# Reshaping a minibinder's interface with a Thermoproteota protein

An arginine on a loop of the target, a universally conserved protein from Thermoproteota, offered a binder two kinds of chemistry: a charged tip for a salt bridge and a hydrocarbon stem for nonpolar packing. A 93-residue minibinder was modelled against the site around it. All structures and binding effects described here were inferred by computation, and none was observed in an experiment.

Target sequence: MRRWQLSKRDKKRLLEKLAETYPGLSVGELRDARIEKLVEDDVEMYIVDSLPAFIEAGERFVPHLLYLLRRGYSWLPYIVVDEGAVKPISRGADLMRPGIVEVVGEFSPGDIVVIVEPSRRLPLAVHEALISSKDIPGMEKGRVSRRLHYVGDRYWKIAERL

Starting binder: MLEKLEKILEEIVEKYPEDEASKEFWKYISKLLKQLLEAVAEAEKKGDKKGVRQFQDLYYKALYVRNKHWAKNKDKYGDKYGPGYGDDYYYYQ

This is the structural model for those sequences.
């Protein structure tokens, strides 16, 4: 594991990419934060004030579940699943249409969407949308989103060691 | 309340080996997860921000315990314990 504070230049670059990717994210608070980069094996993550925040995966930044839990996820679209879906989603299953109770916000294929449980809307997983949010109401079955990050995955395990 | 729920998780982990499928494990871990969500809700109503955080953290710890148990035993759970006990046919497609 390698972990270091970003230079001013690299931090500025990161914040510009995050603002472009996530228009609802308030990057002003991130500008004042201590931001570190962590590298372990093939995992690259950004840590914001000691909180794992963004997983760098290819050309995208996947929000870490702990960041969403602590700082909220109002800046992202999300899907509320039924009780039967909580177990499989929390352990890394892709999301199928029948498990959806409610869709909040808008997304297109490729967008990041948070999957939350029905009781307290606690985040269970972060997914990539495979279809547009607009098409979900008319859909009877099929895969809606693909998992990127979930409780107990390699990103979660790294966070527990911090 | 937190201390009680923490002790329950510890007892579940101690009593039910991670690599052995158990109908009782699923019953008790699922009950604990529901109790933790109720505890989060009660802490929120009281404005107990520390309690909310503590019950949430324990909820995710219990989820992780369940996920590890399932990962080690998934071939055993689907047919052996019926719908809702380690079965994820609904979401593998």
């Amino acid at each position: 594991m390698r972990r270091w504070q970003l230079s001013k230049r690299d931090k500025k670059r990161l914040l510009e990419k995050l603002a472009e990717t996530y228009p609802g994210l308030s990057v002003g608070e991130l500008r004042d934060a201590r931001i570190e980069k962590l590298v372990e094996d093939d995992v690259e993550m950004y840590i914001v004030d000691s909180l794992p925040a963004f997983i760098e995966a290819g050309e995208r930044f996947v929000p870490h579940l702990l960041y969403l839990l602590r700082r909220g996820y109002s800046w992202l679209p999300y899907i509320v699943v039924d009780e039967g879906a909580v177990k499989p989603i929390s352990r890394g299953a892709d999301l199928m249409r029948p498990g959806i109770v409610e869709v909040v916000g808008e997304f297109s294929p490729g967008d990041i969407v948070v999957i939350v449980e029905p009781s307290r809307r606690l985040p269970l997983a972060v997914h990539e949308a495979l279809i547009s949010s607009k098409d979900i109401p008319g859909m009877e079955k099929g895969r809606v989103s693909r998992r990127l990050h979930y409780v107990g995955d390699r990103y979660w395990k790294i966070a527990e060691r911090l | 309340m937190l201390e009680k729920l923490e002790k329950i998780l510890e007892e579940i982990v101690e009593k039910y080996p991670e690599d052995e499928a158990s109908k009782e494990f699923w019953k008790y871990i699922s009950k604990l997860l529901k109790q933790l969500l109720e505890a989060v809700a009660e802490a929120e109503k009281k404005g107990d921000k520390k309690g909310v955080r503590q019950f949430q953290d324990l909820y995710y710890k219990a989820l992780y315990v369940r996920n590890k148990h399932w990962a080690k035993n998934k071939d055993k759970y689907g047919d052996k314990y019926g719908p809702g006990y380690g079965d994820d046919y609904y979401y593998y497609q």

That arginine, Arg120, met Leu37, Ala41 and Glu44 on the binder's second helix. The third helix supplied most of the interface, with its Tyr60 lying against target Leu69, Leu122, Val151 and Trp156. The binder's C-terminal loop reached a patch around target Pro88 and Pro98.

Each variant was compared with its parent, the best design up to that point.

## Y64K + Y91L

With Y64K + Y91L, predicted affinity for the target fell sharply. In the parent, Tyr64 on the third helix lay against target Gly152, Lys157 and Glu160, while Tyr91 in the terminal loop touched target Ala85, Pro88, Met96 and Gly99. The variant could not be placed reliably on the target. Losing either broad aromatic ring may have been responsible.

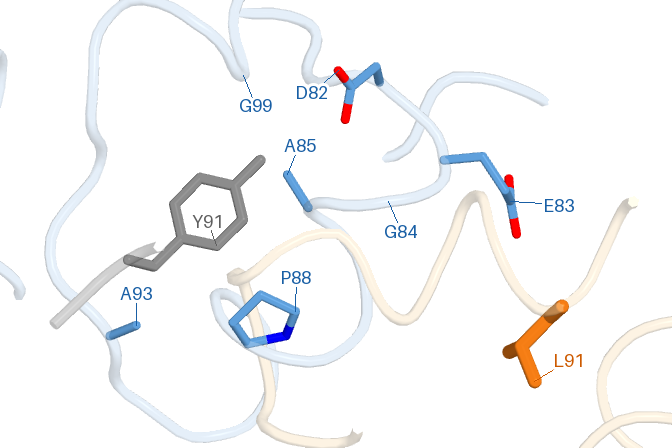
Y91L laid onto the parent's pose near target Ala85, Pro88 and Gly99, with the old side chain gray, the new one orange and target residues blue. In every panel, a dashed line is a polar contact in that particular model; only those that persist from model to model count as bonds in the text.

## Y64H + Y90F

Carrying Y64H + Y90F, the binder ranked below the parent in predicted binding. The smaller histidine still reached target Gly152, but no longer Lys157 or Glu160. In the binder's loop, Phe90 touched target Pro88 where tyrosine had touched Pro98, and neighbouring Tyr91 lost its own contact with Pro88. Either the reduced helix contact or the loop rearrangement could have accounted for the decline.

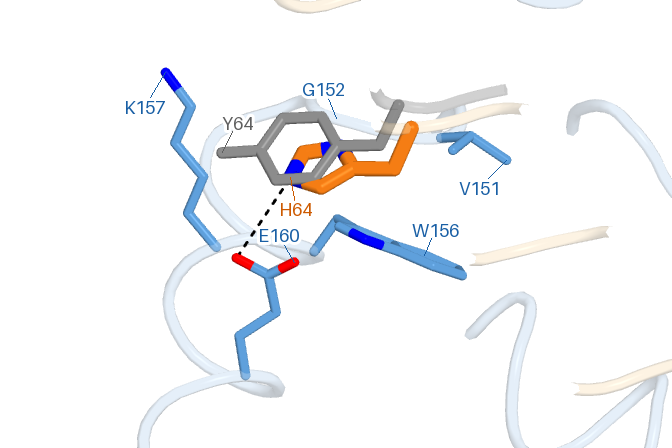
Y64H beside target Gly152, Trp156, Lys157 and Glu160.

## R66M

Once R66M was introduced, the design became a much tighter binder in the prediction. On the third helix, Arg66 had rested against target Lys87 and hydrogen-bonded to target Ser90. Methionine kept the first contact and gave up the second. Binder Ser30 gained a hydrogen bond to Lys87, and binder Tyr91 traded target Ala85 for Ala93.

A neutral, flexible side chain can cover a lysine's stem without bringing another positive charge near it, which plausibly outweighed the lost hydrogen bond. This variant became the parent.

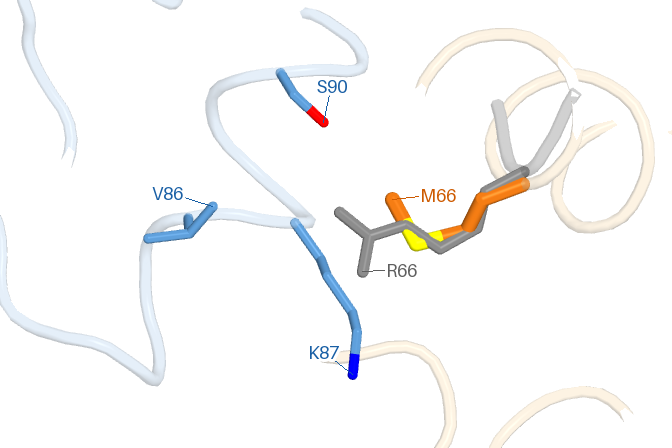
R66M beside target Val86, Lys87 and Ser90.

## L37V + L63F

Following L37V + L63F, affinity was expected to drop steeply. The parent's Leu37 touched target Glu117, and its Leu63, midway along the third helix, sat against target Ser90 and Val151. No dependable arrangement of the complex emerged for the variant. Valine shortened one side chain while phenylalanine enlarged the other, so lost reach and crowding were both possible causes.

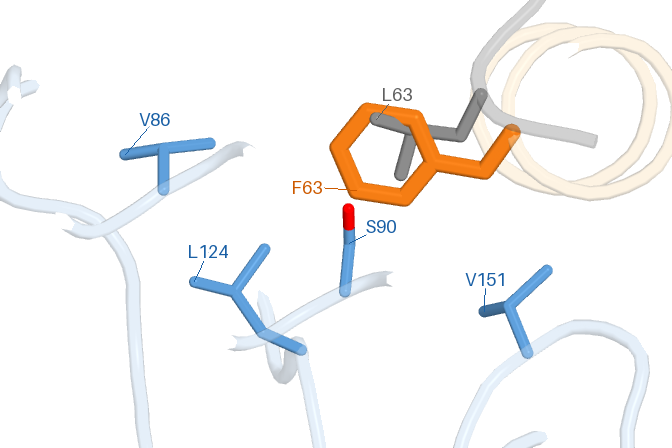
L63F among target Val86, Ser90, Leu124 and Val151.

## L63W + N67W

With L63W + N67W, modelled binding ranked far below the parent's. The binder sat differently: Trp63 met target Glu117 and Leu122 instead of Ser90 and Val151. Binder Asn67 had touched target Arg91 and hydrogen-bonded to the backbone of Ser90 and Val151, whereas Trp67 lay against target Leu65, Pro123, Val151 and Trp156. The bulky rings probably did not fit the original arrangement, and their new contacts apparently failed to compensate.

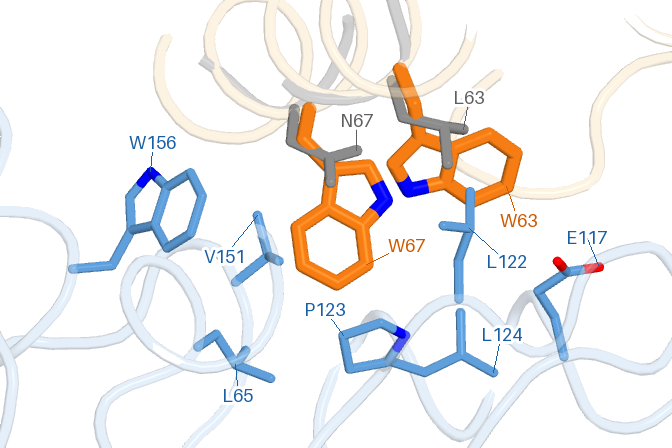
L63W + N67W, with the parent laid onto the new pose, near target Leu65, Glu117, Leu122 and Trp156.

## L37Y

Once L37Y was made, predicted binding became much weaker. Tyrosine touched target Glu117 just as leucine had. Elsewhere, binder Trp26 lost contact with target Lys87, and binder Tyr85 gained one with target Pro88. These changes did not readily explain so large a loss, although the single substitution suggested that a large, polar ring suited position 37 poorly.

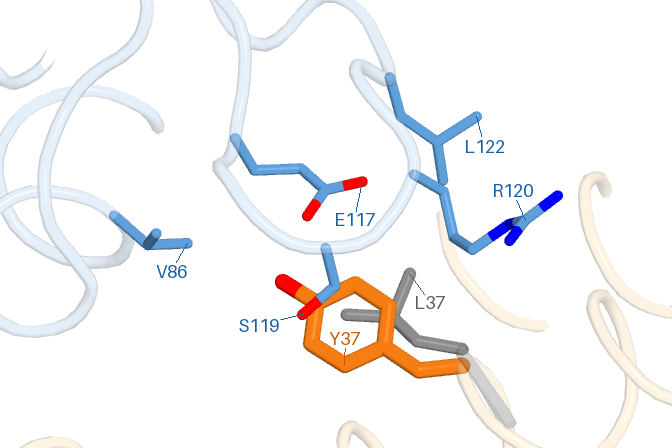
L37Y near target Glu117, Ser119, Arg120 and Leu122.

## Q93F

After Q93F, computed affinity stayed about where it was. Gln93, the binder's last residue, had touched target Pro98, while phenylalanine found no lasting partner. Chain ends are often mobile, which may be why neither the lost contact nor the added hydrophobic surface mattered much. The substitution was not kept.

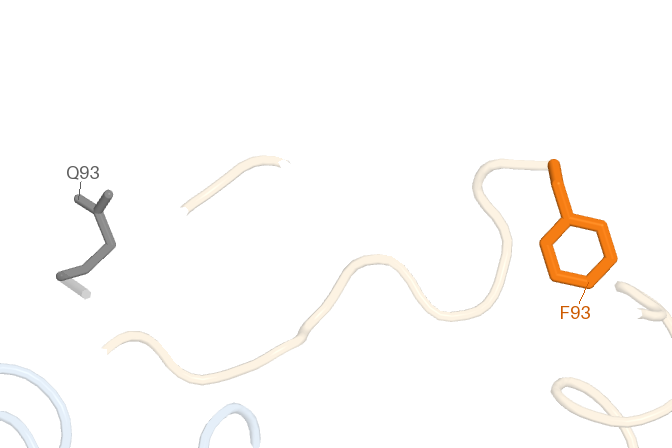
Q93F, with the parent laid onto the new pose and no target residue close enough to draw.

## D57E

With D57E, the binder ranked alongside the parent in predicted binding. Both aspartate and glutamate at this third-helix position formed a salt bridge with target Arg70. A long, flexible arginine could presumably accommodate the extra methylene group, leaving the charge pairing much the same. The parent retained Asp57.

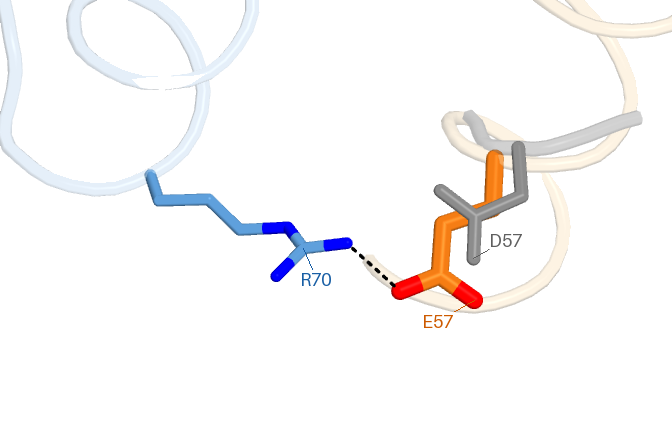
D57E beside target Arg70.

## L37K + D88P

Introducing L37K + D88P made the design a far weaker binder in the model. In the parent, Leu37 touched target Glu117, and Asp88 in the terminal loop had no persistent target contact. The variant's position on the target was uncertain. Lysine might seem a natural partner for Glu117, but it would also have been near target Arg120, and proline could separately have constrained the binder's loop.

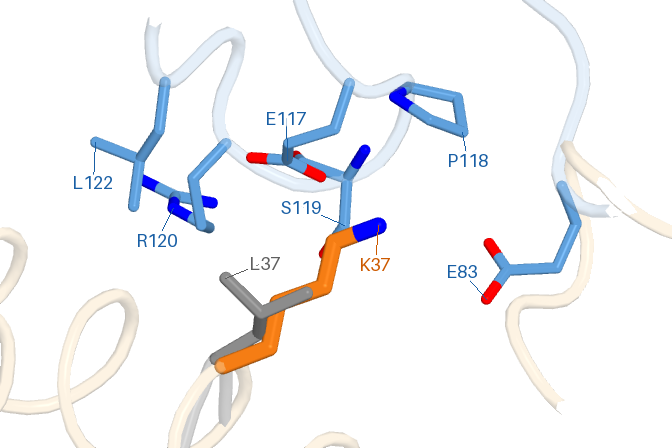
L37K laid onto the parent's pose near target Glu117, Ser119 and Arg120.

## L37F + E44R

In the case of L37F + E44R, predicted affinity decreased greatly. The parent's Leu37 met target Glu117 and its Glu44 formed a salt bridge with target Arg120, but the variant gave no trustworthy model of the complex. Reversing the charge at position 44 probably turned attraction into repulsion, though the ring at position 37 may also have contributed.

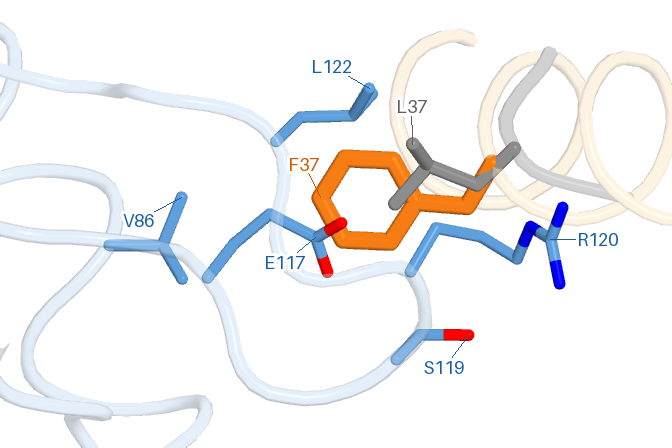
L37F near target Val86, Glu117, Arg120 and Leu122.

## A41Y

With A41Y, expected binding was about level with the parent's. Tyrosine on the second helix leaned on target Arg120, as alanine had, while binder Tyr91 lost its contact with target Ala93. There seemed to be room for a large side chain here, but little to gain from one, and Ala41 stayed.

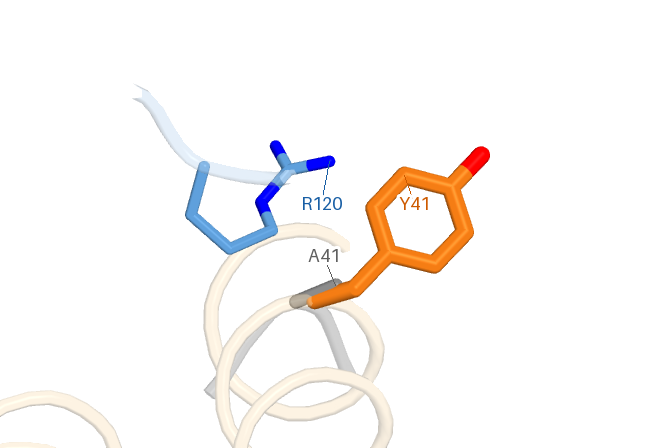
A41Y beside target Arg120.

## L37I + Q56R

Once L37I + Q56R was introduced, the binder was predicted to bind more tightly. Ile37 lay against target Arg120 rather than Glu117, and Arg56 on the third helix preserved glutamine's contacts with target Leu69 and Leu122. Binder Trp26 let go of target Lys87, and binder Tyr91 of target Ala93.

Isoleucine's branching may have fitted the stem of Arg120, or the longer Arg56 may have covered the target's leucines better. Neither substitution was tested alone, so neither could take the credit. Both passed into the new parent.

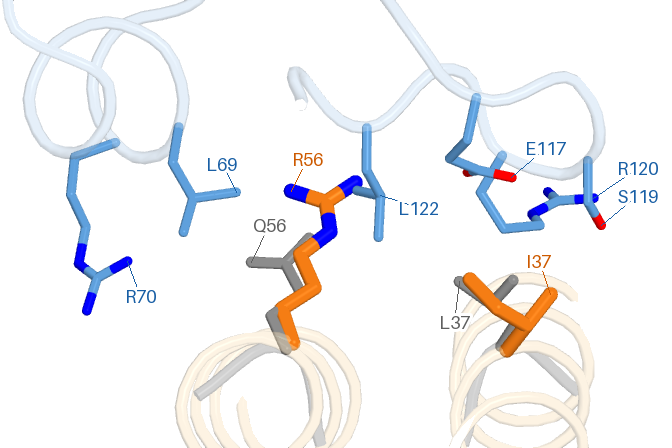
L37I + Q56R near target Leu69, Glu117, Arg120 and Leu122.

## E44W + M66Y

Following E44W + M66Y, modelled affinity fell a long way. The parent's Glu44 paired with target Arg120, and its Met66 rested on target Lys87. No reliable placement was found for the variant, so its contacts were unknown. Tryptophan could not supply the salt bridge, and a rigid tyrosine ring may have followed the lysine less well than methionine did.

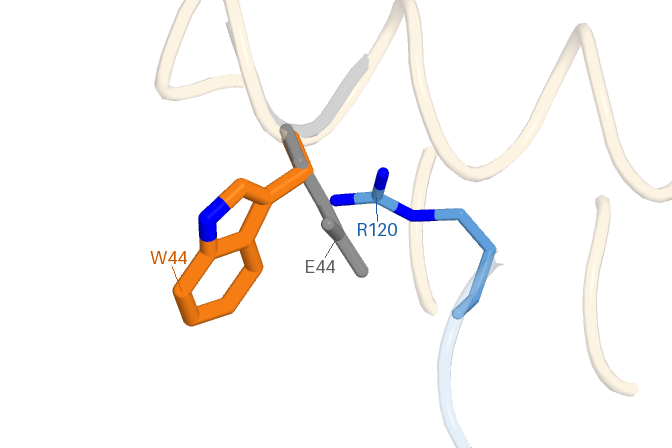
E44W laid onto the parent's pose beside target Arg120.

## E44D

With E44D, the binder ranked below the parent in computed binding. Aspartate kept the salt bridge to target Arg120 and also pressed against it. However, binder Val40 lost contact with Arg120, binder Arg53 stopped resting on target Arg70, and binder Arg56 came close to that same positive residue. Holding the bridge with a shorter side chain may have forced unfavourable adjustments nearby.

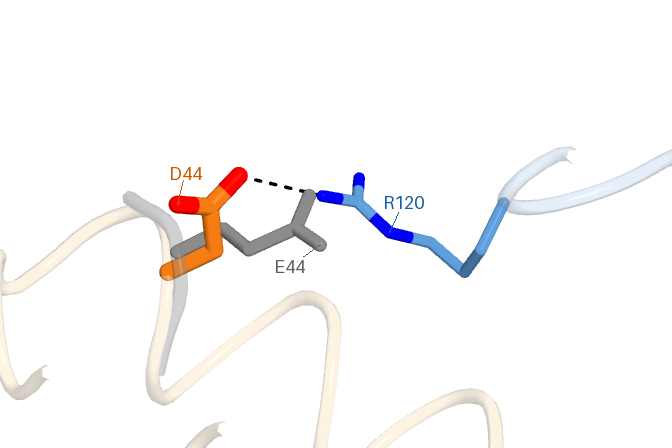
E44D beside target Arg120.

## E44D + Y64D

Once E44D + Y64D was in place, predicted binding became far weaker. Asp44 again paired with target Arg120, but the binder shifted, and its Arg56 approached target Arg70. Where Tyr64 had covered target Gly152, Trp156 and Glu160, Asp64 merely put a negative charge near Glu160. Since E44D alone had cost less, the additional loss probably came from Y64D, through lost packing and charge repulsion.

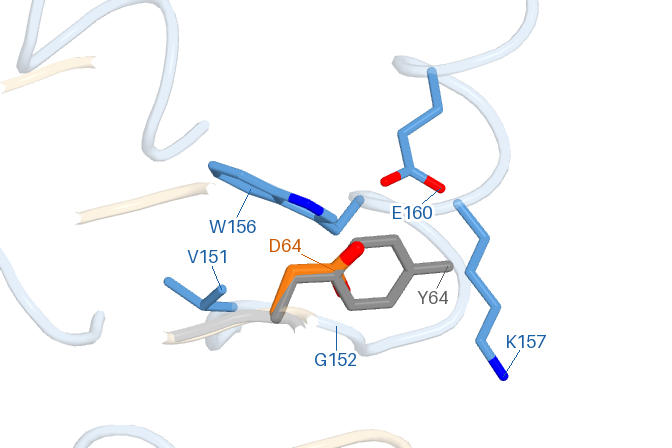
Y64D near target Gly152, Trp156 and Glu160.

## W70M + P83L

After W70M + P83L, affinity was predicted to decrease sharply. Met70 on the third helix still touched target Arg91, as tryptophan had. In the binder's loop, Pro83 had only grazed target Lys87 and Arg91, and leucine grazed Arg91 alone. Binder Trp26 regained target Lys87, while binder Val40 lost target Arg120.

The contacts left the size of the loss unexplained. An indole ring can stack against arginine and proline can stiffen a loop, so either loss might have mattered.

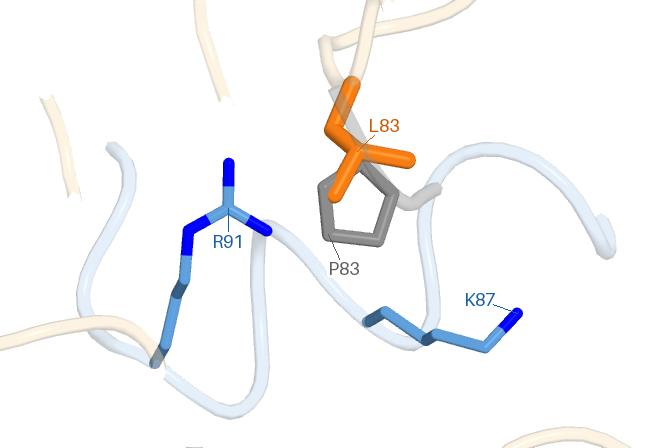
P83L near target Lys87 and Arg91.

## Y89F

With Y89F, the binder ranked about equal to the parent in predicted binding. Tyr89 in the terminal loop had only brushed target Met96 and Gly99, and phenylalanine made no consistent contact. The binder shifted, its Asp88 forming a salt bridge with target Arg91 and its Tyr91 meeting target Pro88. These additions brought no evident benefit, and the parent was retained.

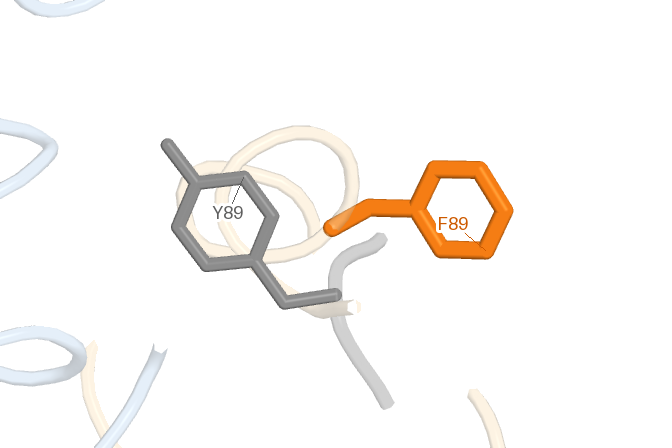
Y89F, with the parent laid onto the new pose and no target residue near enough to draw.

## The resulting design: L37I + Q56R + M66 from R66M

The best design combined L37I + Q56R + R66M, and its predicted binding was far better than that of the starting design. Its interface was modelled with confidence.

Final binder: MLEKLEKILEEIVEKYPEDEASKEFWKYISKLLKQLIEAVAEAEKKGDKKGVRQFRDLYYKALYVMNKHWAKNKDKYGDKYGPGYGDDYYYYQ

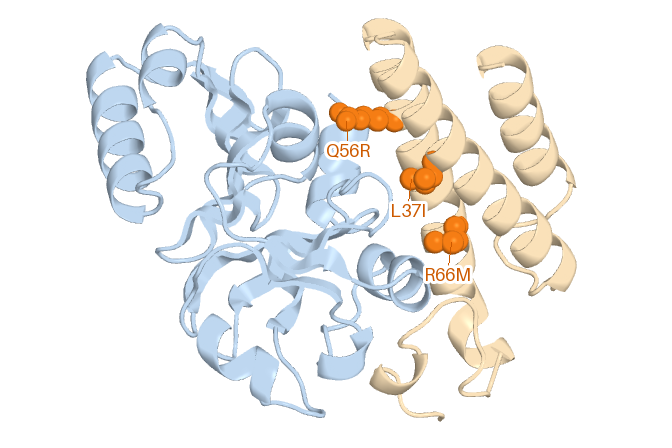
The whole final complex, with the target pale blue, the binder pale orange and the side chains that differ from the start shown as orange spheres.

## What this target wants from a binder

Around target Arg120, the predictions favoured a medium-sized aliphatic residue at binder position 37 and glutamate at 44, where even aspartate did worse. The best design paired Ile37 with Arg56, which lay against target Leu69 and Leu122. Tyrosine at 37 was strongly disfavoured, while valine, lysine and phenylalanine there appeared only in poorly ranked double substitutions.

Beside target Lys87, the predictions strongly preferred neutral methionine to arginine at binder position 66. Facing target Arg70, either acidic residue served at 57. The rest of the third helix carried the interface through aromatic Tyr60, Tyr64 and Trp70, aliphatic Leu63, and Asn67 with its hydrogen bonds to the target's backbone. Keeping these was the safer course, although Tyr60 was never varied and the others changed only in pairs.

Aromatic substitutions at binder positions 41, 89 and 93 made little predicted difference. Overall, the predictions favoured preserving the fit of the two contacting helices while avoiding bulky rings at 37 and, less certainly, at 63 and 67, as well as like charges next to target Lys87, Arg120 or Glu160.